# A nanobody against a DUF1905 protein

The target is a DUF1905 domain-containing protein from Aureicoccus marinus. Its binding site is built mostly from strands and loops, with exposed aromatic side chains and charged residues around them.

Target sequence: MTYQFSGKVWKSGENAGWVFVSLPKDIAKEIRKTLQWQEEGWGRMKATAITKHKEWETAIWFDKKQDTYLLPLKAEIRKKAQIELGDIIEVEVKL

Starting nanobody: QVQLVESGGGLVQAGGSLRLSCAASGSTDSILGRGWYRQAPGKQRELVAVITVTGDEHYADSVEGRSTISSDNAKNTVYLQLSSLKPEDTAVYYCNADTMEEDSPFTEYEYWGQGTQVTVSS

Computed backbone of the complex, before any changes:
């Protein structure tokens, strides 16, 4: 299954330092309805992500506070794709 | 690389309490979630509790209401407090870390401790 969306790049807290984009809630509801069986452990789902022609293997995690999946953005990918905090990026997620 | 060391296991009477500790070292800034799994003899390993980098806590139904996971980032340590212990809680408890290394291939997600035995006597 492939999902395309735009999302704003944000950073998790001061201490953690991880950078994410959140999936839109309507896409997250669709994923949970049809693909929840693919979740591992505490809610991790393996994914392939693509943005600005950079493709990488990753995972998405369901976050209860936001009621959606979070996609982490590796520093390597942010550097290669010139992604900064606050940017709105187009993302494709293959599950 | 992340190394995980558990402590705090042992023998405890039913109804008692126990606090497990898991100290992490190495590339700890790559950790997205930390927690505890357990495996009783003849059973599959099961999730007990996880705390994520965003502060979300996840608990298995079997321990909900009688367990608390917490973290001390200054010590790179996660704790699992178990109370109202039952003989069914007897298991080896494993610390686990889910990571995403900045320079690693996709396949290196998880690190595990050696395990600490918890035995609950009736």
């Amino acid at each position: 299954m492939t999902y395309q969306f735009s999302g704003k790049v944000w950073k998790s807290g001061e201490n953690a330092g991880w950078v994410f984009v959140s999936l839109p809630k309507d896409i997250a509801k669709e994923i949970r309805k049809t693909l929840q069986w693919q979740e591992e452990g505490w809610g991790r789902m393996k994914a392939t992500a693509i943005t600005k022609h950079k493709e990488w293997e990753t995972a998405i995690w369901f976050d209860k506070k936001q009621d959606t999946y979070l996609l982490p953005l590796k520093a390597e990918i942010r550097k290669k794709a010139q992604i900064e905090l606050g940017d709105i990026i187009e993302v494709e997620v293959k599950l | 690389q992340v190394q995980l060391v558990e402590s705090g296991g042992g023998l405890v009477q039913a109804g008692g309490s126990l606090r497990l500790s898991c100290a992490a070292s190495g590339s700890t800034d790559s950790i997205l979630g930390r927690g505890w799994y357990r495996q009783a003899p003849g059973k599959q390993r099961e999730l007990v509790a996880v705390i994520t980098v965003t502060g979300d806590e996840h608990y298995a139904d079997s321990v909900e209401g009688r367990s608390t996971i917490s973290s001390d980032n200054a010590k790179n340590t996660v704790y699992l407090q178990l109370s109202s212990l039952k003989p069914e809680d007897t298991a080896v408890y494993y610390c686990n870390a889910d990571t995403m290394e900045e320079d690693s291939p996709f396949t290196e997600y998880e690190y595990w401790g050696q395990g600490t035995q918890v035995t609950v006597s009736s």

Numbering runs sequentially along each chain, not by an antibody scheme. All structures here are computed, and each replacement's effect is inferred from a model's assessment of the interface rather than measured. Every candidate is built from the incumbent, the best design so far, and compared with it.

## The CDR1 and CDR3 loops

Ser30→Asp leaves predicted binding essentially unchanged. Both side chains only graze target Trp18 from CDR1, so the added charge has no evident partner. The starting design remains the incumbent.

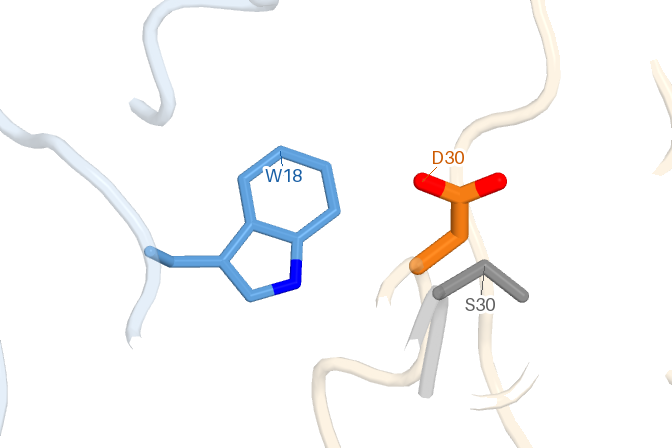
Ser30→Asp near target Trp18, with the old side chain in gray, the new one in orange and target residues in blue. Only one of the repeated predictions is pictured each time, with dashes for its possible hydrogen bonds; the text goes by what most predictions agree on, which may be fewer bonds.

Met100→Asp is predicted to diminish binding and is dropped. In CDR3, methionine lies against target Trp18, Thr58, Trp61, Pro72 and Lys74. Aspartate yields no reliable bound structure, plausibly because a short, charged group is costly to bury in this largely nonpolar setting.

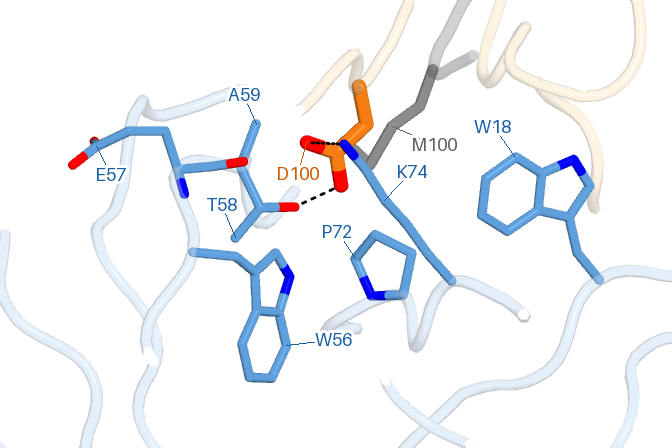
Met100→Asp with target residues including Trp18, Thr58, Pro72 and Lys74.

With Glu102→Asp, predicted binding is about the same. Glutamate touches target Ala75 and hydrogen-bonds to its backbone, whereas the shorter aspartate merely brushes Lys74 and Glu76. That bond appears dispensable, but the incumbent stays.

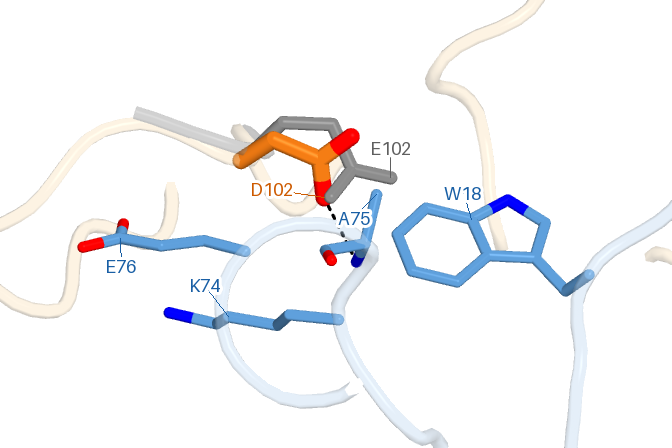
Glu102→Asp beside target Lys74, Ala75 and Glu76.

Asp103→Glu leaves predicted binding effectively unchanged and is not kept. Aspartate sits near the like-charged target Glu76, while glutamate makes no lasting contact. Any relief of repulsion may be offset as binder Met100 loses target Trp61 and other CDR3 contacts shift.

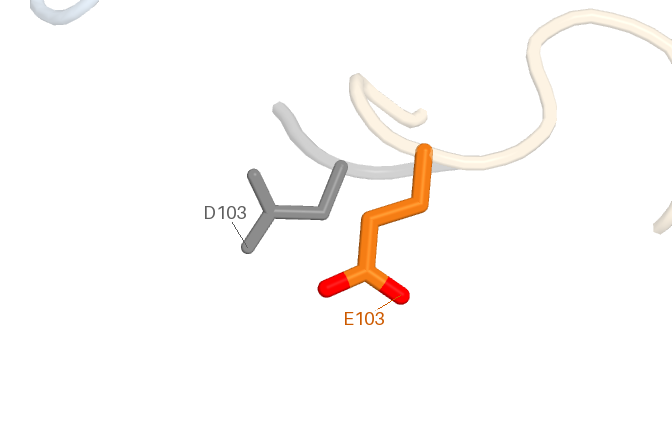
Asp103→Glu, with the old binder overlaid on the new pose and no target residue close enough to draw.

## CDR2 and its neighbouring loops

Thr54→Arg reduces predicted binding and is discarded. This CDR2 threonine rests against target Phe20 and hydrogen-bonds to Asp63. Arginine could in principle pair with that acid, but the model finds no convincing complex, suggesting too little room for it.

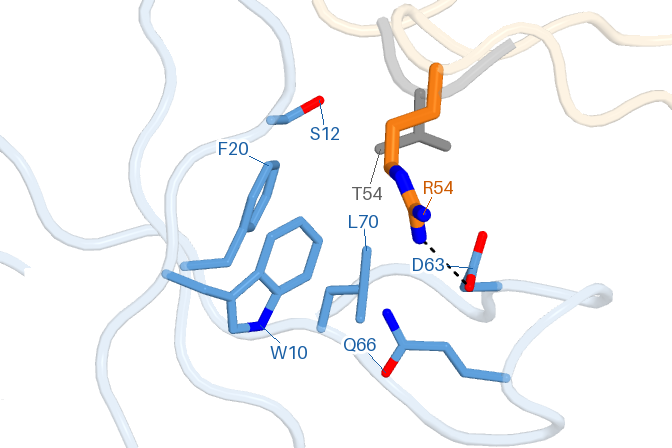
Thr54→Arg with target residues including Trp10, Phe20 and Asp63.

For Ile31→Val + Tyr109→Ala, predicted binding is essentially unchanged. Either residue at position 31 only skims target Trp18, and neither residue at 109 in CDR3 holds a steady contact. Trimming them seems to cost little in this pose, and the incumbent stands.

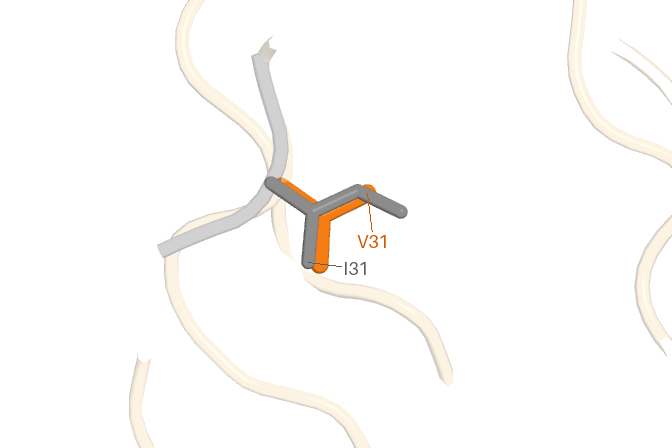
Ile31→Val, with no target residue near enough to show.

Val50→Leu + Asp56→Ser is predicted to diminish binding and is set aside. In CDR2, Val50 lies against target Trp42, while Asp56 hydrogen-bonds to the backbone of target Lys64 despite the nearby negative charge of Asp63. The candidate has no dependable pose. Crowding by leucine or weaker bonding by serine could each be responsible.

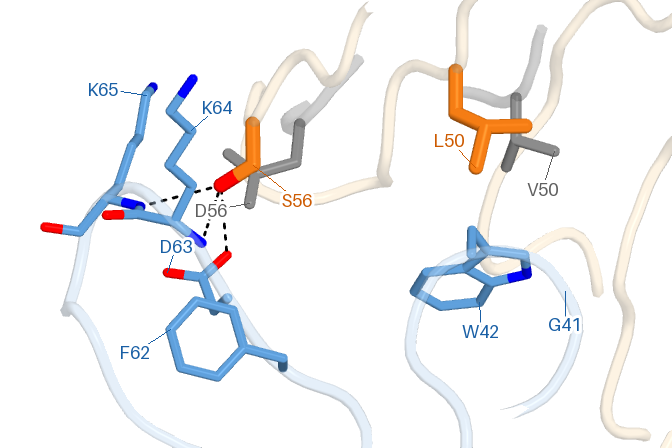
Val50→Leu + Asp56→Ser with target residues including Trp42, Asp63, Lys64 and Lys65.

Predicted binding is reduced by Val53→Thr, so valine stays. It nestles against target Trp18 and Phe20, and the threonine version cannot be placed with confidence. Threonine has almost the same shape but exchanges a methyl for a hydroxyl, which suggests that these rings favor a nonpolar neighbour.

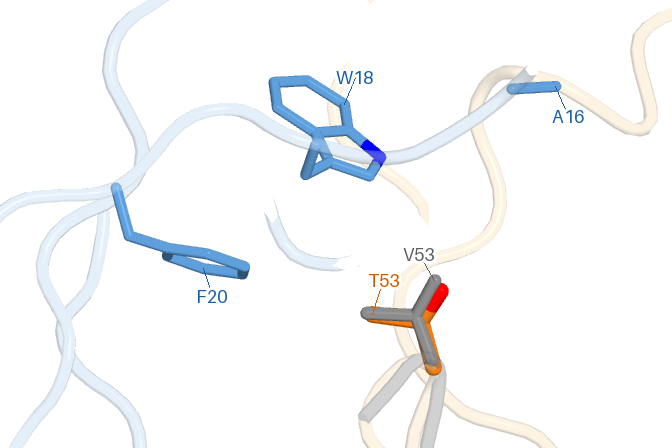
Val53→Thr beside target Ala16, Trp18 and Phe20.

His58→Gln improves predicted binding and becomes the incumbent. Histidine leans on target Trp42 and Lys64, whereas glutamine hydrogen-bonds to the Trp42 backbone. Nearby in CDR2, Gly55 and Asp56 gain hydrogen bonds with target Lys65. The flexible amide may let the loop settle more closely.

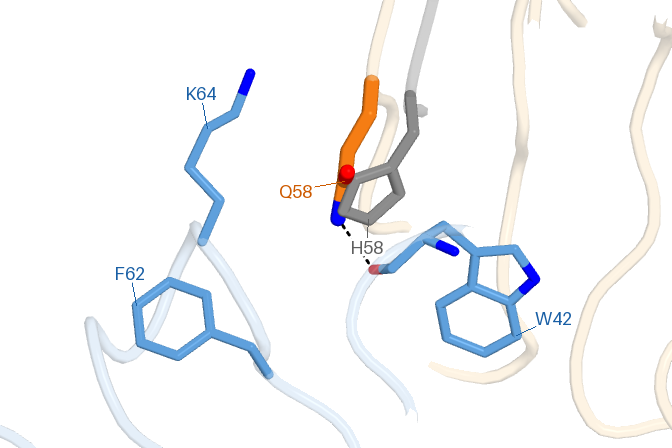
His58→Gln among target Trp42, Phe62 and Lys64.

## The aromatic surface and its rim

Leu32→Ile + Met100→Leu is predicted to boost binding greatly, and both replacements are carried forward. In CDR1, isoleucine retains target Trp18 and Trp61 and adds Phe20. Leu100 keeps the incumbent's contacts with target Trp18, Trp61 and Pro72 and also reaches Lys74, while binder Thr54 gains target Trp10. These branched side chains probably fit the aromatic surface more snugly, though neither can be credited alone.

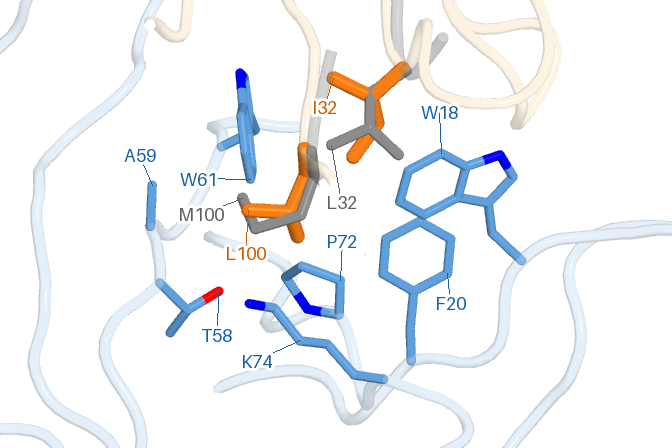
Leu32→Ile + Met100→Leu with target residues including Trp18, Phe20, Trp61 and Pro72.

Glu110→Asp reduces predicted binding and is not adopted. This CDR3 glutamate forms a salt bridge with target Arg44, which aspartate scarcely reaches in this model. Binder Thr54 also loses target Trp10. With the charge conserved, side-chain length is the likely issue.

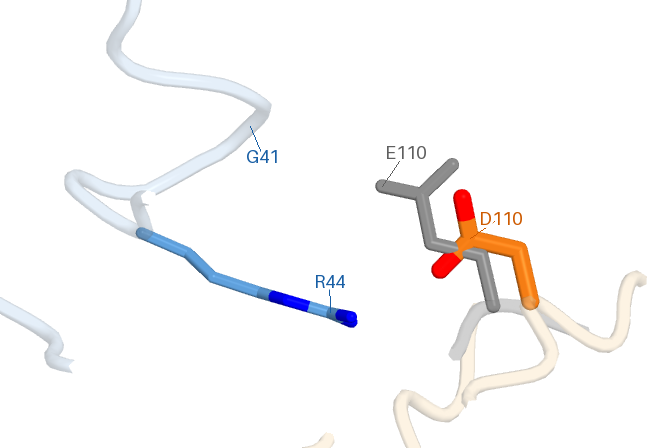
Glu110→Asp near target Gly41 and Arg44.

With Ile31→Leu, predicted binding is reduced, and isoleucine is retained. Both residues make only glancing contact with target Trp18, so the contacts do not explain the result. Since valine was tolerated in an earlier pair, branching next to the backbone may help shape CDR1.

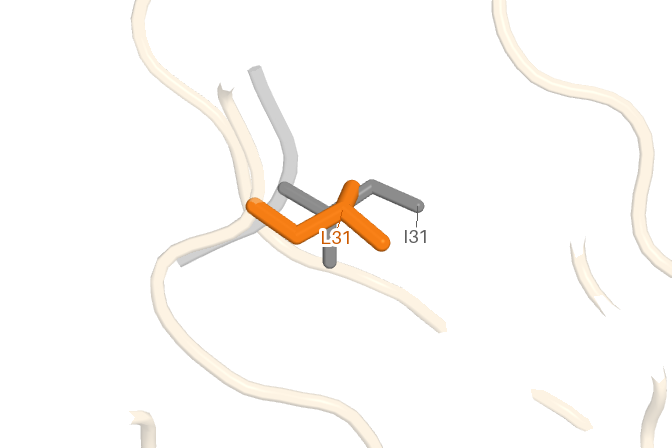
Ile31→Leu, with no target residue within drawing distance.

Gly33→Ile + Asp56→Glu is predicted to diminish binding sharply and is discarded. Gly33 in CDR1 just brushes target Trp42, and Asp56 bonds to the backbone of target Lys64 and Lys65. No trustworthy complex emerges. Added bulk at 33 or a displaced carboxylate at 56 could be the cause, but the pair cannot distinguish them.

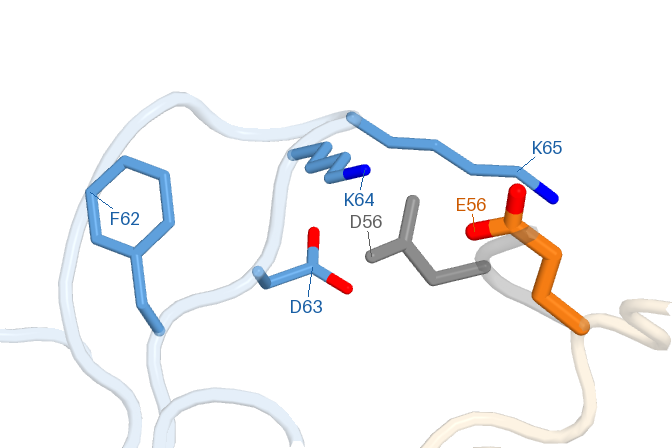
Asp56→Glu beside target Phe62, Asp63, Lys64 and Lys65.

Ile32→Met reduces predicted binding, leaving the incumbent in place. Methionine keeps target Trp18, Phe20 and Trp61 and adds Pro72, while binder Asp29 gains a backbone hydrogen bond to Trp18. More contacts need not mean a better fit: the more flexible chain may be costlier to hold still.

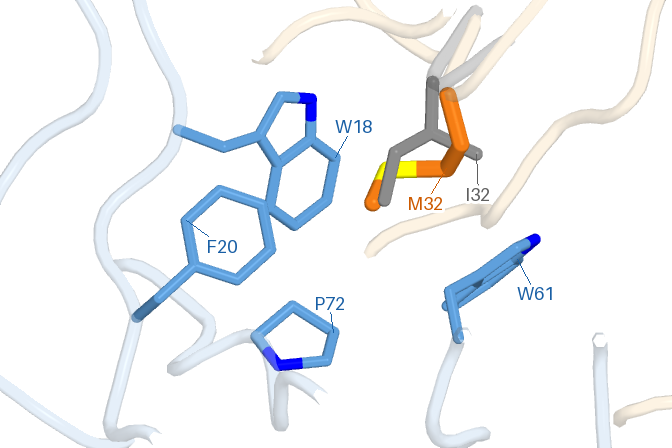
Ile32→Met among target Trp18, Phe20, Trp61 and Pro72.

## Along CDR3

Thr107→Gln is predicted to boost binding and becomes the incumbent. Neither residue touches the target consistently. However, binder Asp98 now meets target Trp61, and binder Tyr109, dispensable in an earlier pose, settles against target Thr58 and Ala59. The effect is probably indirect, through the shape of the loop.

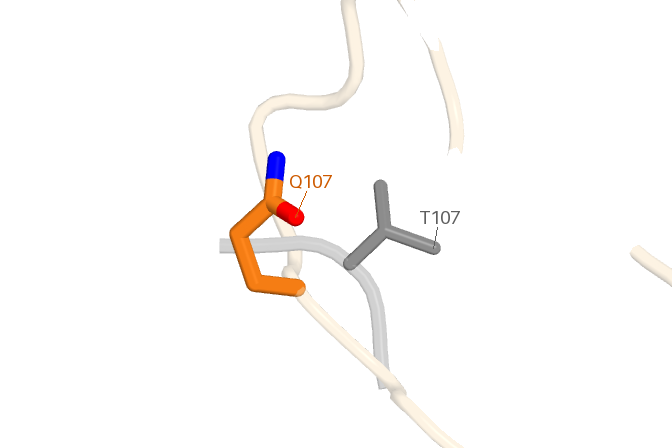
Thr107→Gln, with no target residue close enough to appear.

On this new incumbent, Glu110→Asp greatly reduces predicted binding and is again dropped. This time aspartate preserves the salt bridge with target Arg44, but binder Tyr109 loses target Thr58. Together, the two results suggest that glutamate's length lets it reach the arginine without disturbing other contacts.

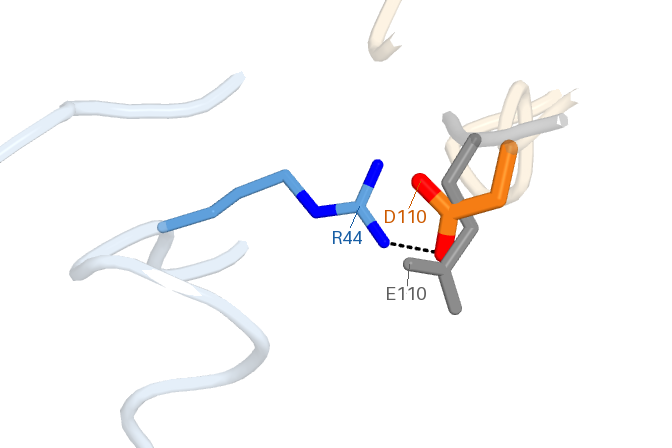
Glu110→Asp beside target Arg44.

Predicted binding is strongly reduced by Glu101→Thr, which is not kept. The backbone hydrogen bond to target Lys74 survives, but binder Asp98 loses target Trp61, and binder Tyr109 loses target Arg44 and Lys46. Threonine's branching, or the missing negative charge, may alter how CDR3 sits.

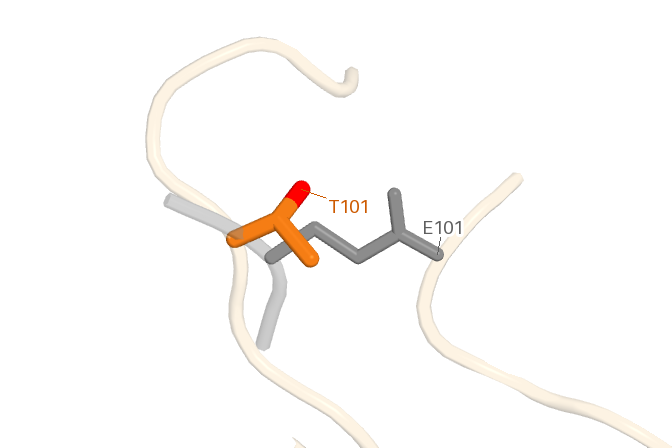
Glu101→Thr, with no target residue drawn because none is close enough.

## The whole interface

The best design carries Leu32→Ile + His58→Gln + Met100→Leu + Thr107→Gln. Its interface is modelled with confidence, and its predicted binding is greatly improved over the start.

Final nanobody: QVQLVESGGGLVQAGGSLRLSCAASGSTDSIIGRGWYRQAPGKQRELVAVITVTGDEQYADSVEGRSTISSDNAKNTVYLQLSSLKPEDTAVYYCNADTLEEDSPFQEYEYWGQGTQVTVSS

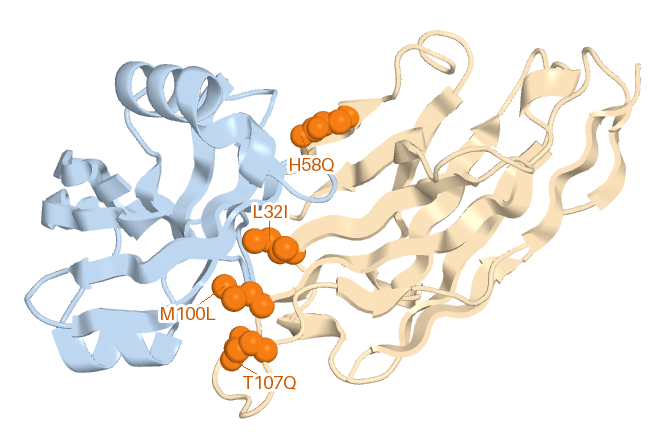
The final complex, with the target in pale blue, the binder in pale orange and side chains that differ from the start as orange spheres.

The predictions favor compact, branched, nonpolar side chains over the target's aromatic surface. Binder Ile32, Val53 and Leu100 together cover target Trp18, Phe20, Trp61 and Pro72, while framework Leu47 joins Val50 and Thr52 against target Trp42.

Around this core, they favor polar groups of suitable length. Binder Thr54 bonds to target Asp63, Asp56 to the backbone of Lys64 and Lys65, and Gln58, in the final model, to the backbone of Phe62. Binder Asp98 and Glu110 both pair with target Arg44. Glu101 and Gln107 appear to support a CDR3 shape that lays Tyr109 against target Arg44, Lys46, Thr58 and Ala59.

The predictions argue against a hydroxyl at binder position 53, an acid at 100, a long basic chain at 54 and a shorter acid at 110. Leucine at 31, methionine at 32 and threonine at 101 are also disfavored. Changes at 33, 50 and 56 call for caution, although they were tested only in pairs.